Q: The target is a BldC family transcriptional regulator from Micrococcales, possibly just one domain of it: MPQTPHPQLLTSGEVAEIFRVNPRTVRRWAEAGTLSSIRTVGGHFRYDRLEVENLLEGGREEQDPGA

The starting binder is a nanobody, numbered sequentially: EVQLLESGGGLVQAGDSLRLSCAASGRYFEVYPMGWFRQAPGKEREFVAAIDPDGISTYYADSVKGRFTISRDNAKNTVYLQMNSLKPEDTAIYYCAAGRPGIGPSYFREKYVRYWGQGTQVTVSS

The two are predicted to dock like this:
Amino acid sequence: MPQTPHPQLLTSGEVAEIFRVNPRTVRRWAEAGTLSSIRTVGGHFRYDRLEVENLLEGGREEQDPGA
Amino acid sequence: EVQLLESGGGLVQAGDSLRLSCAASGRYFEVYPMGWFRQAPGKEREFVAAIDPDGISTYYADSVKGRFTISRDNAKNTVYLQMNSLKPEDTAIYYCAAGRPGIGPSYFREKYVRYWGQGTQVTVSS
Repeated sequence: MPQTPHPQLLTSGEVAEIFRVNPRTVRRWAEAGTLSSIRTVGGHFRYDRLEVENLLEGGREEQDPGA
Repeated sequence: EVQLLESGGGLVQAGDSLRLSCAASGRYFEVYPMGWFRQAPGKEREFVAAIDPDGISTYYADSVKGRFTISRDNAKNTVYLQMNSLKPEDTAIYYCAAGRPGIGPSYFREKYVRYWGQGTQVTVSS
């Protein structure tokens, strides 16, 4: 196997599976700056795994007004 | 970080319609599945409706199915709940909620909510 996926970078397809959206939506997020991304030489978007993981893990500190 | 503010609540008569809005702020609004919960006096807060980040897949509590419609406008950072054929039993404080990214609408449970709005009162008189 001459190539191994870069563990710190994700494809649009991988992000789309994680967030349960169409890959087209993920690319739109990249174009709008919603998610940080870089482009490869071939023009494909790549995404920061740490940013994606932080979104999946964050958000537990908000006070619940109904509690 | 997402901040949520509901509006559009009020006093209406049975059979009326009402549309709730939830204004969201924050860079990552579009990645969050969104939903509505409600809490009637003396009752536990219950799920009402949820919607995917794309706005395509939705899920409704049986008690509101066919009467309520959830939607979102990501360009305006806004979530809506259109409530038709309102009943006195719909009287509650309605909360906008942003859930854990990756949770489908049918799994949108209170334990997966990351950000809550402050709530807006809906009162339906007979």

A: Every structure and binding effect discussed here is computed, not measured.

Q: What does the first step, p.Pro101Ala with p.Arg114Asn and p.Tyr115Arg in the binder's CDR3, do?

A: The modelled interaction gets weaker. Ala101 keeps target Phe19 but trades Leu55 for Leu56, and Asn114 lacks arginine's hydrogen bond to the target's Leu56 backbone. Arg115 gains a salt bridge with target Glu61, apparently too little to compensate. The starting design remains the parent.

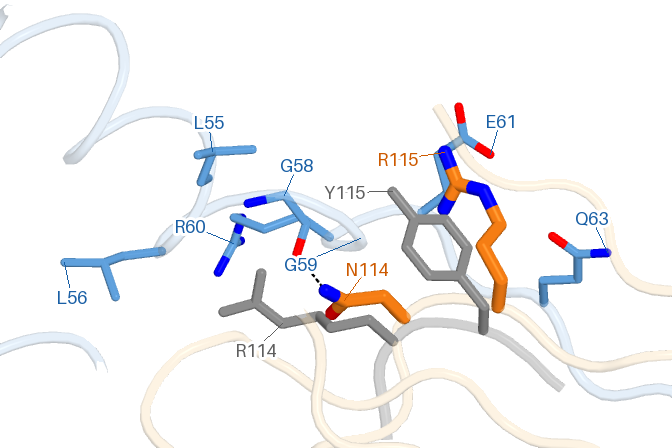
Replacements p.Arg114Asn and p.Tyr115Arg near target Leu56, Gly59 and Glu61, with old side chains gray, new ones orange and target residues blue. The close-ups each come from a single predicted structure, whose polar contacts are dashed; the description keeps to bonds found in a majority of the models.

Q: What about p.Asp54Arg in CDR2 with p.Arg114Phe?

A: This variant is predicted to bind far worse, with no reliable placement on the target. The parent's Asp54 hydrogen-bonds to target Thr25 and the Asn22 backbone, accepting bonds in a way arginine cannot. Phenylalanine also lacks Arg114's donor groups, so either replacement could be responsible.

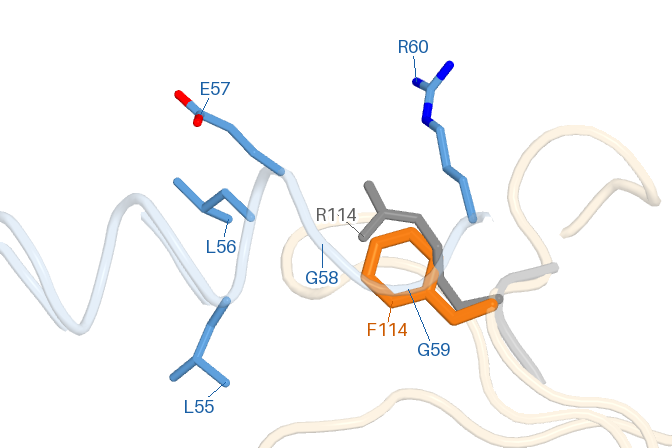
Replacement p.Arg114Phe, laid onto the parent's pose near target Leu56 and Gly58.

Q: And p.Asp54Ser with p.Arg114Tyr?

A: The predicted effect is negative. Tyr114 keeps the hydrogen bond to the target's Leu56 backbone and lies along Leu56, Glu57 and Gly58. Ser54, however, makes no lasting contact, so losing aspartate's bonds is the likelier cost.

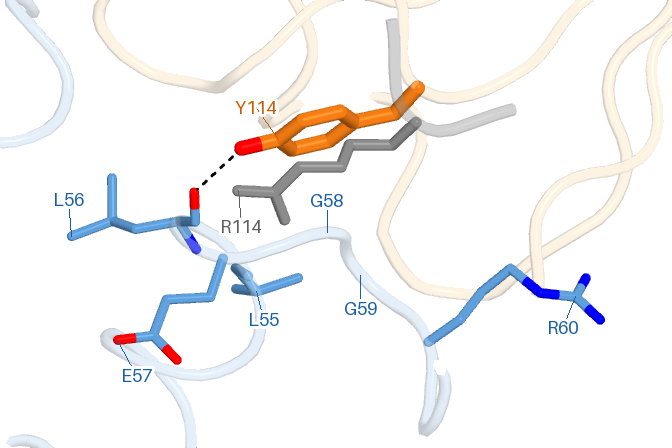
Replacement p.Arg114Tyr beside target Leu56, Glu57 and Gly58.

Q: How does p.Arg100Trp in CDR3 fare?

A: It is predicted to bind worse. Arginine only grazes target Leu56, whereas tryptophan rests against Leu56, Gly58 and Gly59. But the binder shifts: Arg114 loses its hold on target Leu56 and Gly58, and Asp54 leaves target Val21. The large ring seems to gain contact at the expense of existing ones.

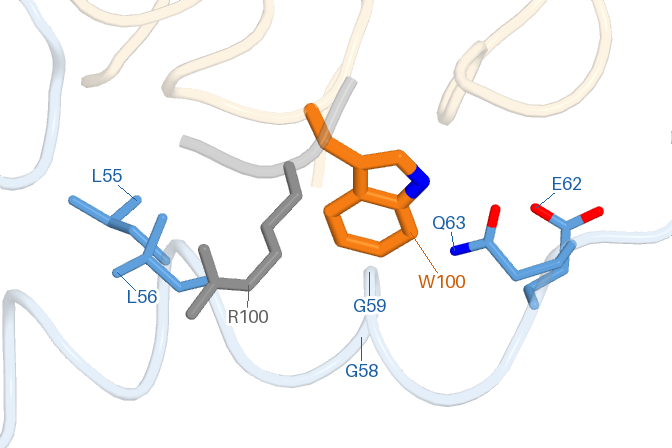
Replacement p.Arg100Trp near target Leu56, Gly58 and Gly59.

Q: What follows from p.Arg27Gln in CDR1, with p.Pro101Asp and p.Ile103His?

A: The modelled interaction gets much weaker, and no dependable pose emerges. In the parent, Arg27 forms a salt bridge with target Glu51 and hydrogen-bonds to Ser36 and the backbone of Gly33 and Thr34. Glutamine removes that charge, while Asp101 puts one where proline meets the target's hydrophobic Phe19 and Leu55. Both are plausible costs; Ile103 only brushes target Arg20.

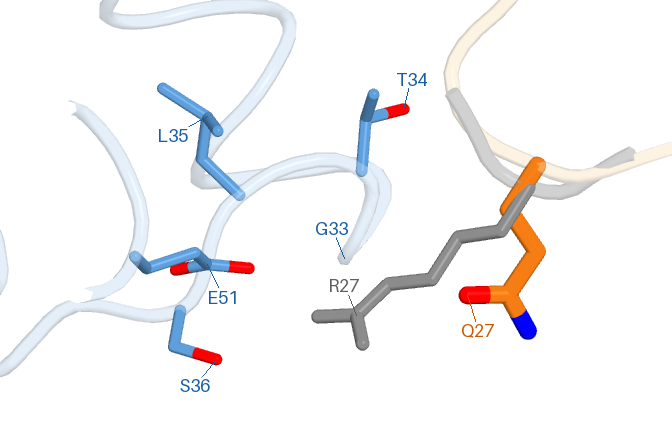
Replacement p.Arg27Gln, laid onto the parent's pose near target Gly33, Thr34, Ser36 and Glu51.

Q: What does p.Asp52Phe in CDR2 do alone?

A: Its predicted effect is strongly negative, leaving the binder's placement uncertain. Asp52 has no stable target contact, so lost contacts cannot explain this. It may support the loop carrying binder residues 53 and 54.

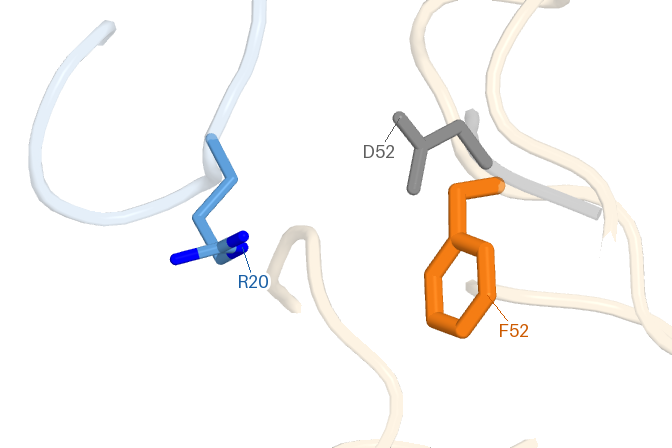
Replacement p.Asp52Phe, laid onto the parent's pose near target Arg20.

Q: And p.Tyr115Ser?

A: Predicted binding is essentially unchanged. Tyrosine lies against target Glu62 and serine finds no regular partner, suggesting that this contact contributes little. The parent keeps tyrosine.

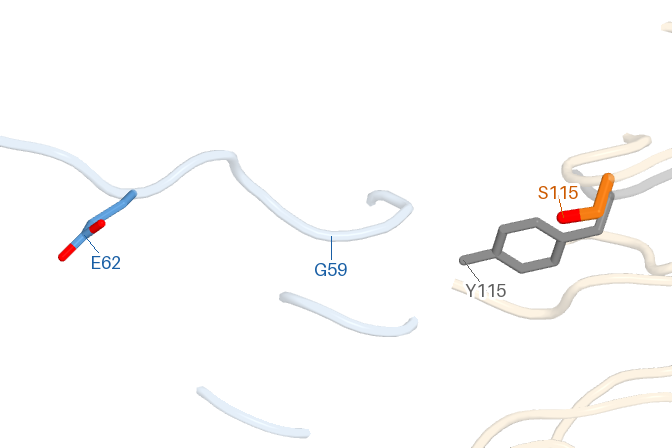
Replacement p.Tyr115Ser near target Gly59 and Glu62.

Q: What happens with p.Pro53Phe in CDR2?

A: The variant is predicted to bind much worse and has no convincing pose. Proline sits against target Val21. Phenylalanine is hydrophobic too, but may be too bulky here or lose the loop shape that proline imposes.

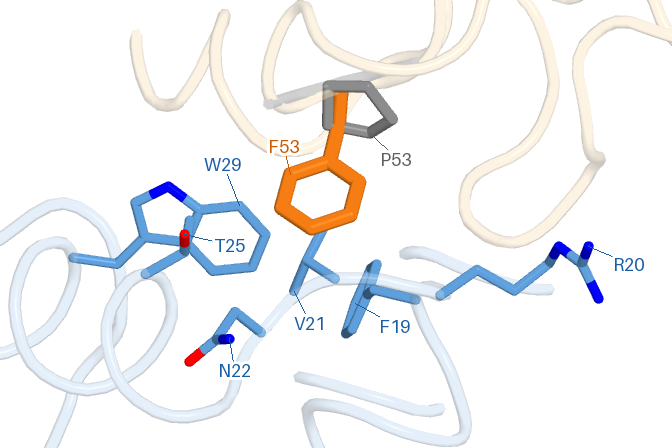
Replacement p.Pro53Phe, laid onto the parent's pose near target Phe19, Val21 and Trp29.

Q: What about p.Tyr115Arg by itself?

A: The predicted effect is neutral, and the parent stays. Arginine gives up tyrosine's contact with target Glu62, and the first step's salt bridge does not reappear. That step's loss therefore probably comes from position 101 or 114.

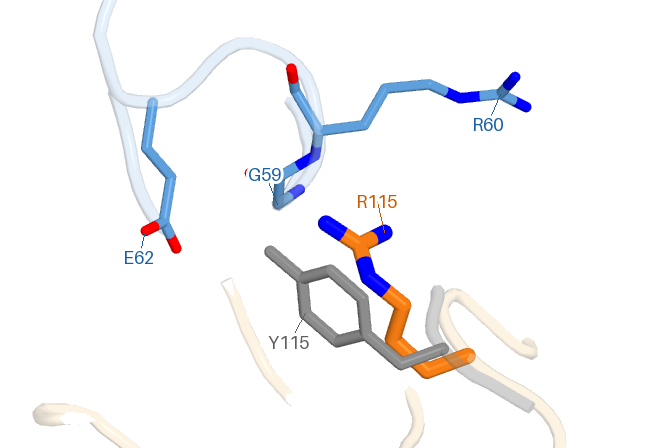
Replacement p.Tyr115Arg near target Gly59, Arg60 and Glu62.

Q: How do p.Tyr32Arg in CDR1, p.Pro101Ile and p.Gly102Lys fare together?

A: The modelled interaction weakens sharply, with no trustworthy pose. The parent's Tyr32 skims target Leu55, Pro101 rests on Phe19 and Leu55, and Gly102 lies just beside Ile18, Phe19 and Arg20. New charges and bulk may disturb this largely hydrophobic patch, though no replacement can be singled out.

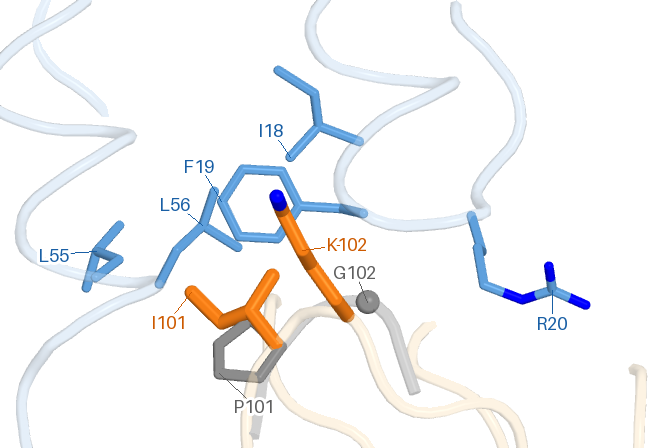
Replacements p.Pro101Ile and p.Gly102Lys, laid onto the parent's pose near target Phe19, Arg20 and Leu55.

Q: And p.Pro101Val with p.Tyr115Lys?

A: The pair is predicted to bind worse. Like alanine, Val101 keeps target Phe19 but moves from Leu55 to Leu56, while Lys115 hardly reaches target Gly59. Binder Val31 also loses target Leu55, and Arg114 loses Leu56 and Gly58. Since position 115 tolerates serine and arginine, losing proline is the likelier cause.

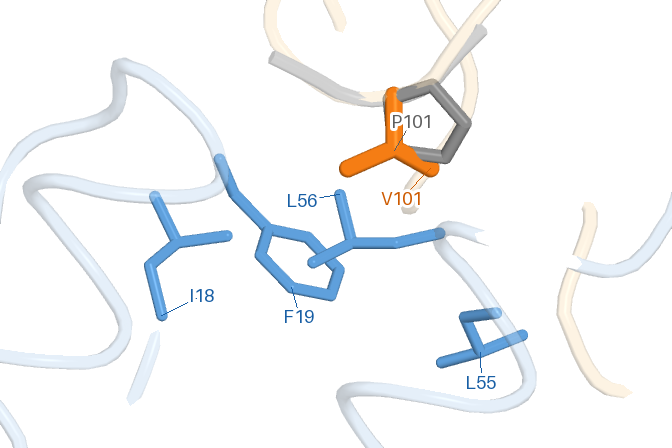
Replacement p.Pro101Val among target Phe19, Leu55 and Leu56.

Q: What does p.Gly104Pro in CDR3 do?

A: The modelled interaction gets stronger, and this variant becomes the parent. The contacts do not explain it: both residues merely graze target Arg20, and binder Val31 loses target Leu55. Proline might stiffen the loop in a useful shape.

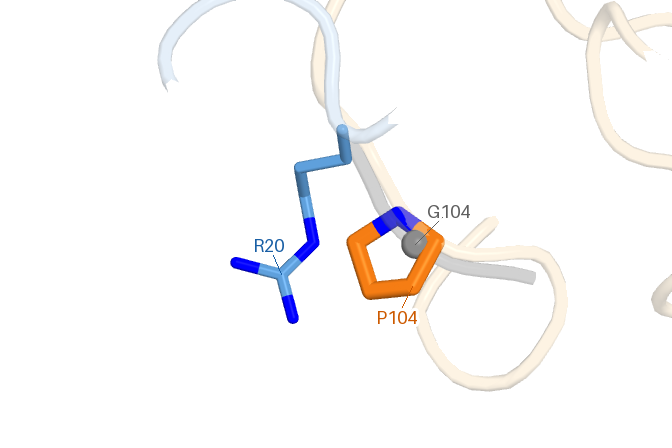
Replacement p.Gly104Pro beside target Arg20.

Q: What about p.Glu110Trp with p.Tyr115Leu, both in CDR3?

A: The predicted effect is negative. Neither residue at 110 engages the target, and Leu115 loses only tyrosine's faint contact with target Arg60 and Glu62. The cause is unclear, though tryptophan might alter the loop's own conformation.

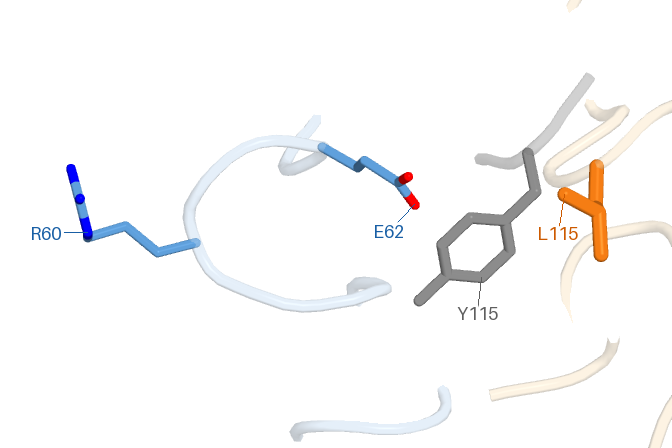
Replacement p.Tyr115Leu near target Arg60 and Glu62.

Q: How does p.Tyr28Ile in CDR1 fare?

A: It is predicted to bind far worse. Tyrosine hydrogen-bonds to target Glu51 and lies against Glu51 and Leu55; isoleucine contacts Thr34 instead. The binder shifts, and Arg27 loses its bonds to target Thr34, Ser36 and Glu51. Tyrosine's ring and hydroxyl thus appear to hold its neighbor in place as well.

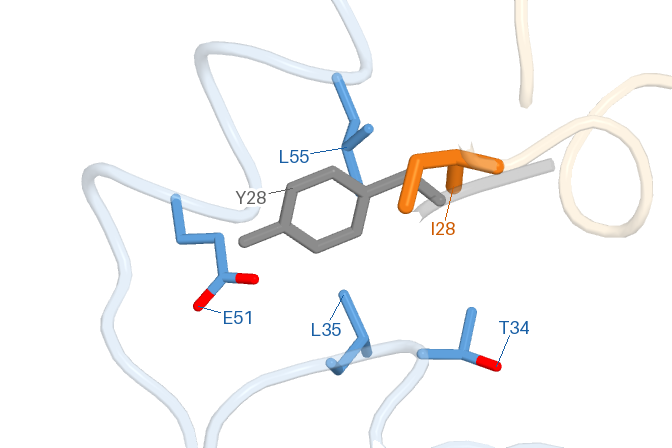
Replacement p.Tyr28Ile near target Thr34, Glu51 and Leu55.

Q: And p.Tyr28Met with p.Val113His in CDR3?

A: The predicted effect is strongly negative, with no settled pose. Methionine, like isoleucine, cannot supply tyrosine's hydrogen bond to target Glu51. Val113 has no consistent target contact, making position 28 the main suspect, although histidine may contribute.

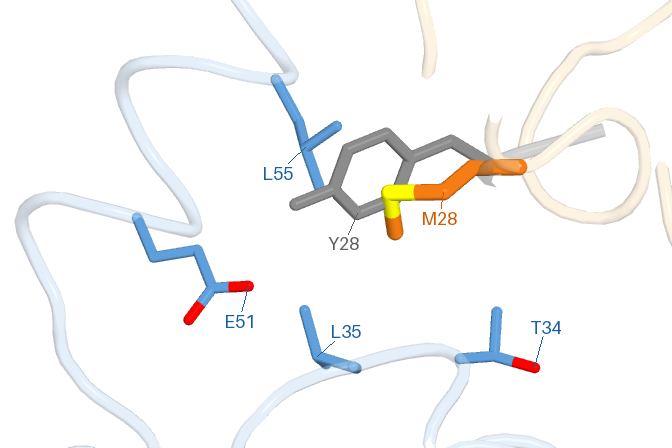
Replacement p.Tyr28Met, laid onto the parent's pose near target Glu51 and Leu55.

Q: What does p.Tyr115Phe do?

A: The modelled interaction stays about the same, so it is not carried forward. Phenylalanine brushes target Gly59 instead of Arg60 and Glu62, and binder Val31 regains target Leu55. Position 115 again looks peripheral.

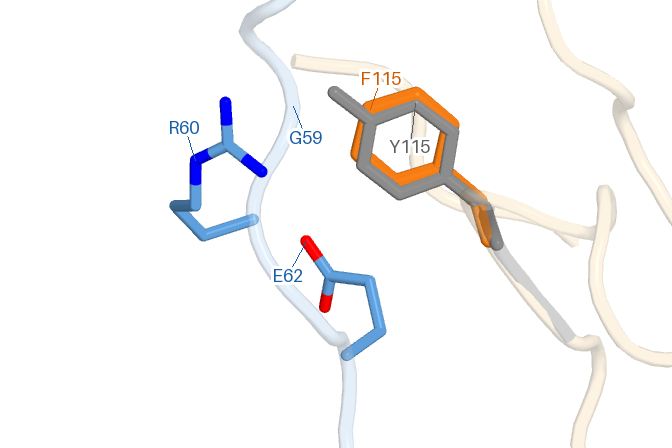
Replacement p.Tyr115Phe near target Gly59, Arg60 and Glu62.

Q: What comes of p.Glu30Pro in CDR1, with p.Lys111Glu and p.Arg114His in CDR3?

A: The variant is predicted to bind better and becomes the parent. Pro30 rests on target Thr34, giving up glutamate's hydrogen bond there and its contact with Trp29. His114 exchanges arginine's bonds to the target's Leu55 and Leu56 backbone for one to Gly59, and lies along Glu57 to Gly59. Position 111 stays out of steady contact. Elsewhere, binder Arg27, Val31 and Arg100 gain packing against target Thr34, Leu55 and Leu56, respectively. A snugger overall fit may explain the gain, but no replacement earns individual credit.

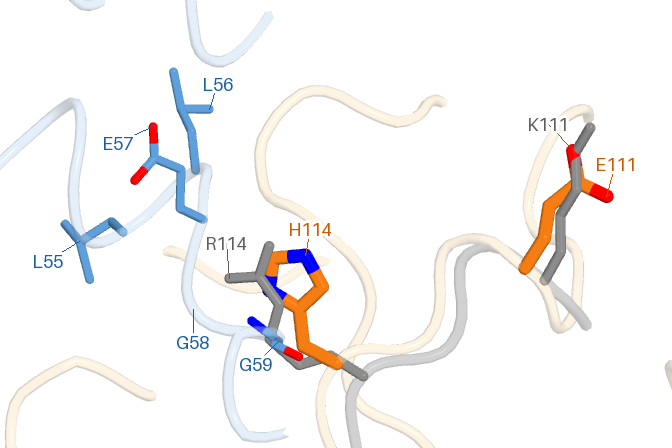
Replacements p.Arg114His and p.Lys111Glu, shown with target Leu55 through Gly59.

Q: And p.Asp54Glu with p.Pro104Arg?

A: The modelled interaction gets stronger, and both are carried forward. Glu54 keeps the hydrogen bond to target Thr25. It loses the salt bridge that aspartate makes with target Arg28 in this parent, but reaches Val21 and the Asn22 backbone, perhaps through its extra length. Arg104 lies against target Arg20 despite their like charges, and binder Pro30 picks up target Trp29. Either replacement could drive the improvement.

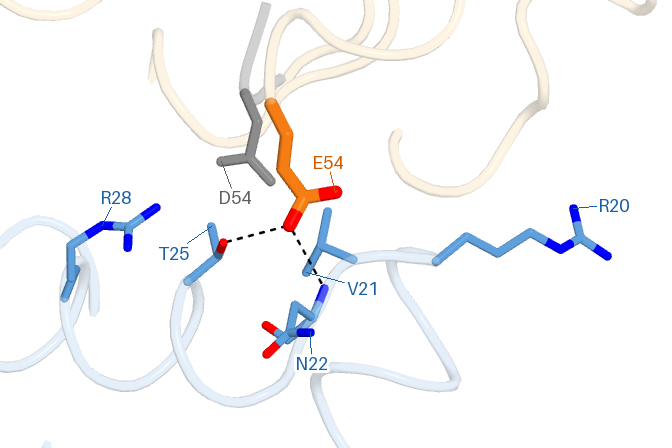
Replacement p.Asp54Glu near target Val21, Asn22, Thr25 and Arg28.

Q: Which design is best overall?

A: That last variant, with a confidently modelled interface, is predicted to bind far better than the start. It carries p.Glu30Pro, p.Asp54Glu, p.Gly104Arg, p.Lys111Glu and p.Arg114His: EVQLLESGGGLVQAGDSLRLSCAASGRYFPVYPMGWFRQAPGKEREFVAAIDPEGISTYYADSVKGRFTISRDNAKNTVYLQMNSLKPEDTAIYYCAAGRPGIRPSYFREEYVHYWGQGTQVTVSS

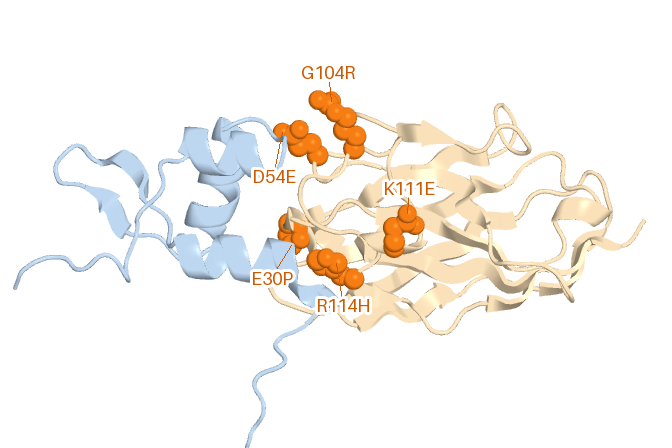
The final complex, with the target pale blue, the binder pale orange and side chains that differ from the start as orange spheres.

Q: What does this target want from a binder?

A: The predictions favor arginine at binder position 27 and tyrosine at 28, both bonding to target Glu51. They favor compact hydrophobic residues, Pro30, Val31, Pro53 and Pro101, over the target's Phe19, Val21, Trp29 and Leu55. Position 54 suits an acidic side chain accepting hydrogen bonds from target Asn22 and Thr25, and 114 suits one that can hydrogen-bond to the target backbone from Leu56 to Gly59. Binder Gly102 meets target Arg20 through a backbone hydrogen bond, and position 104 accepts proline or, alongside Glu54, arginine. Position 115 is permissive.

The predictions disfavor large aromatic rings at binder positions 52, 53 and 100, and aliphatic substitutes for Tyr28. Replacing Pro101 or removing the acid at 54 also looks costly, although both appear only in combination with other replacements.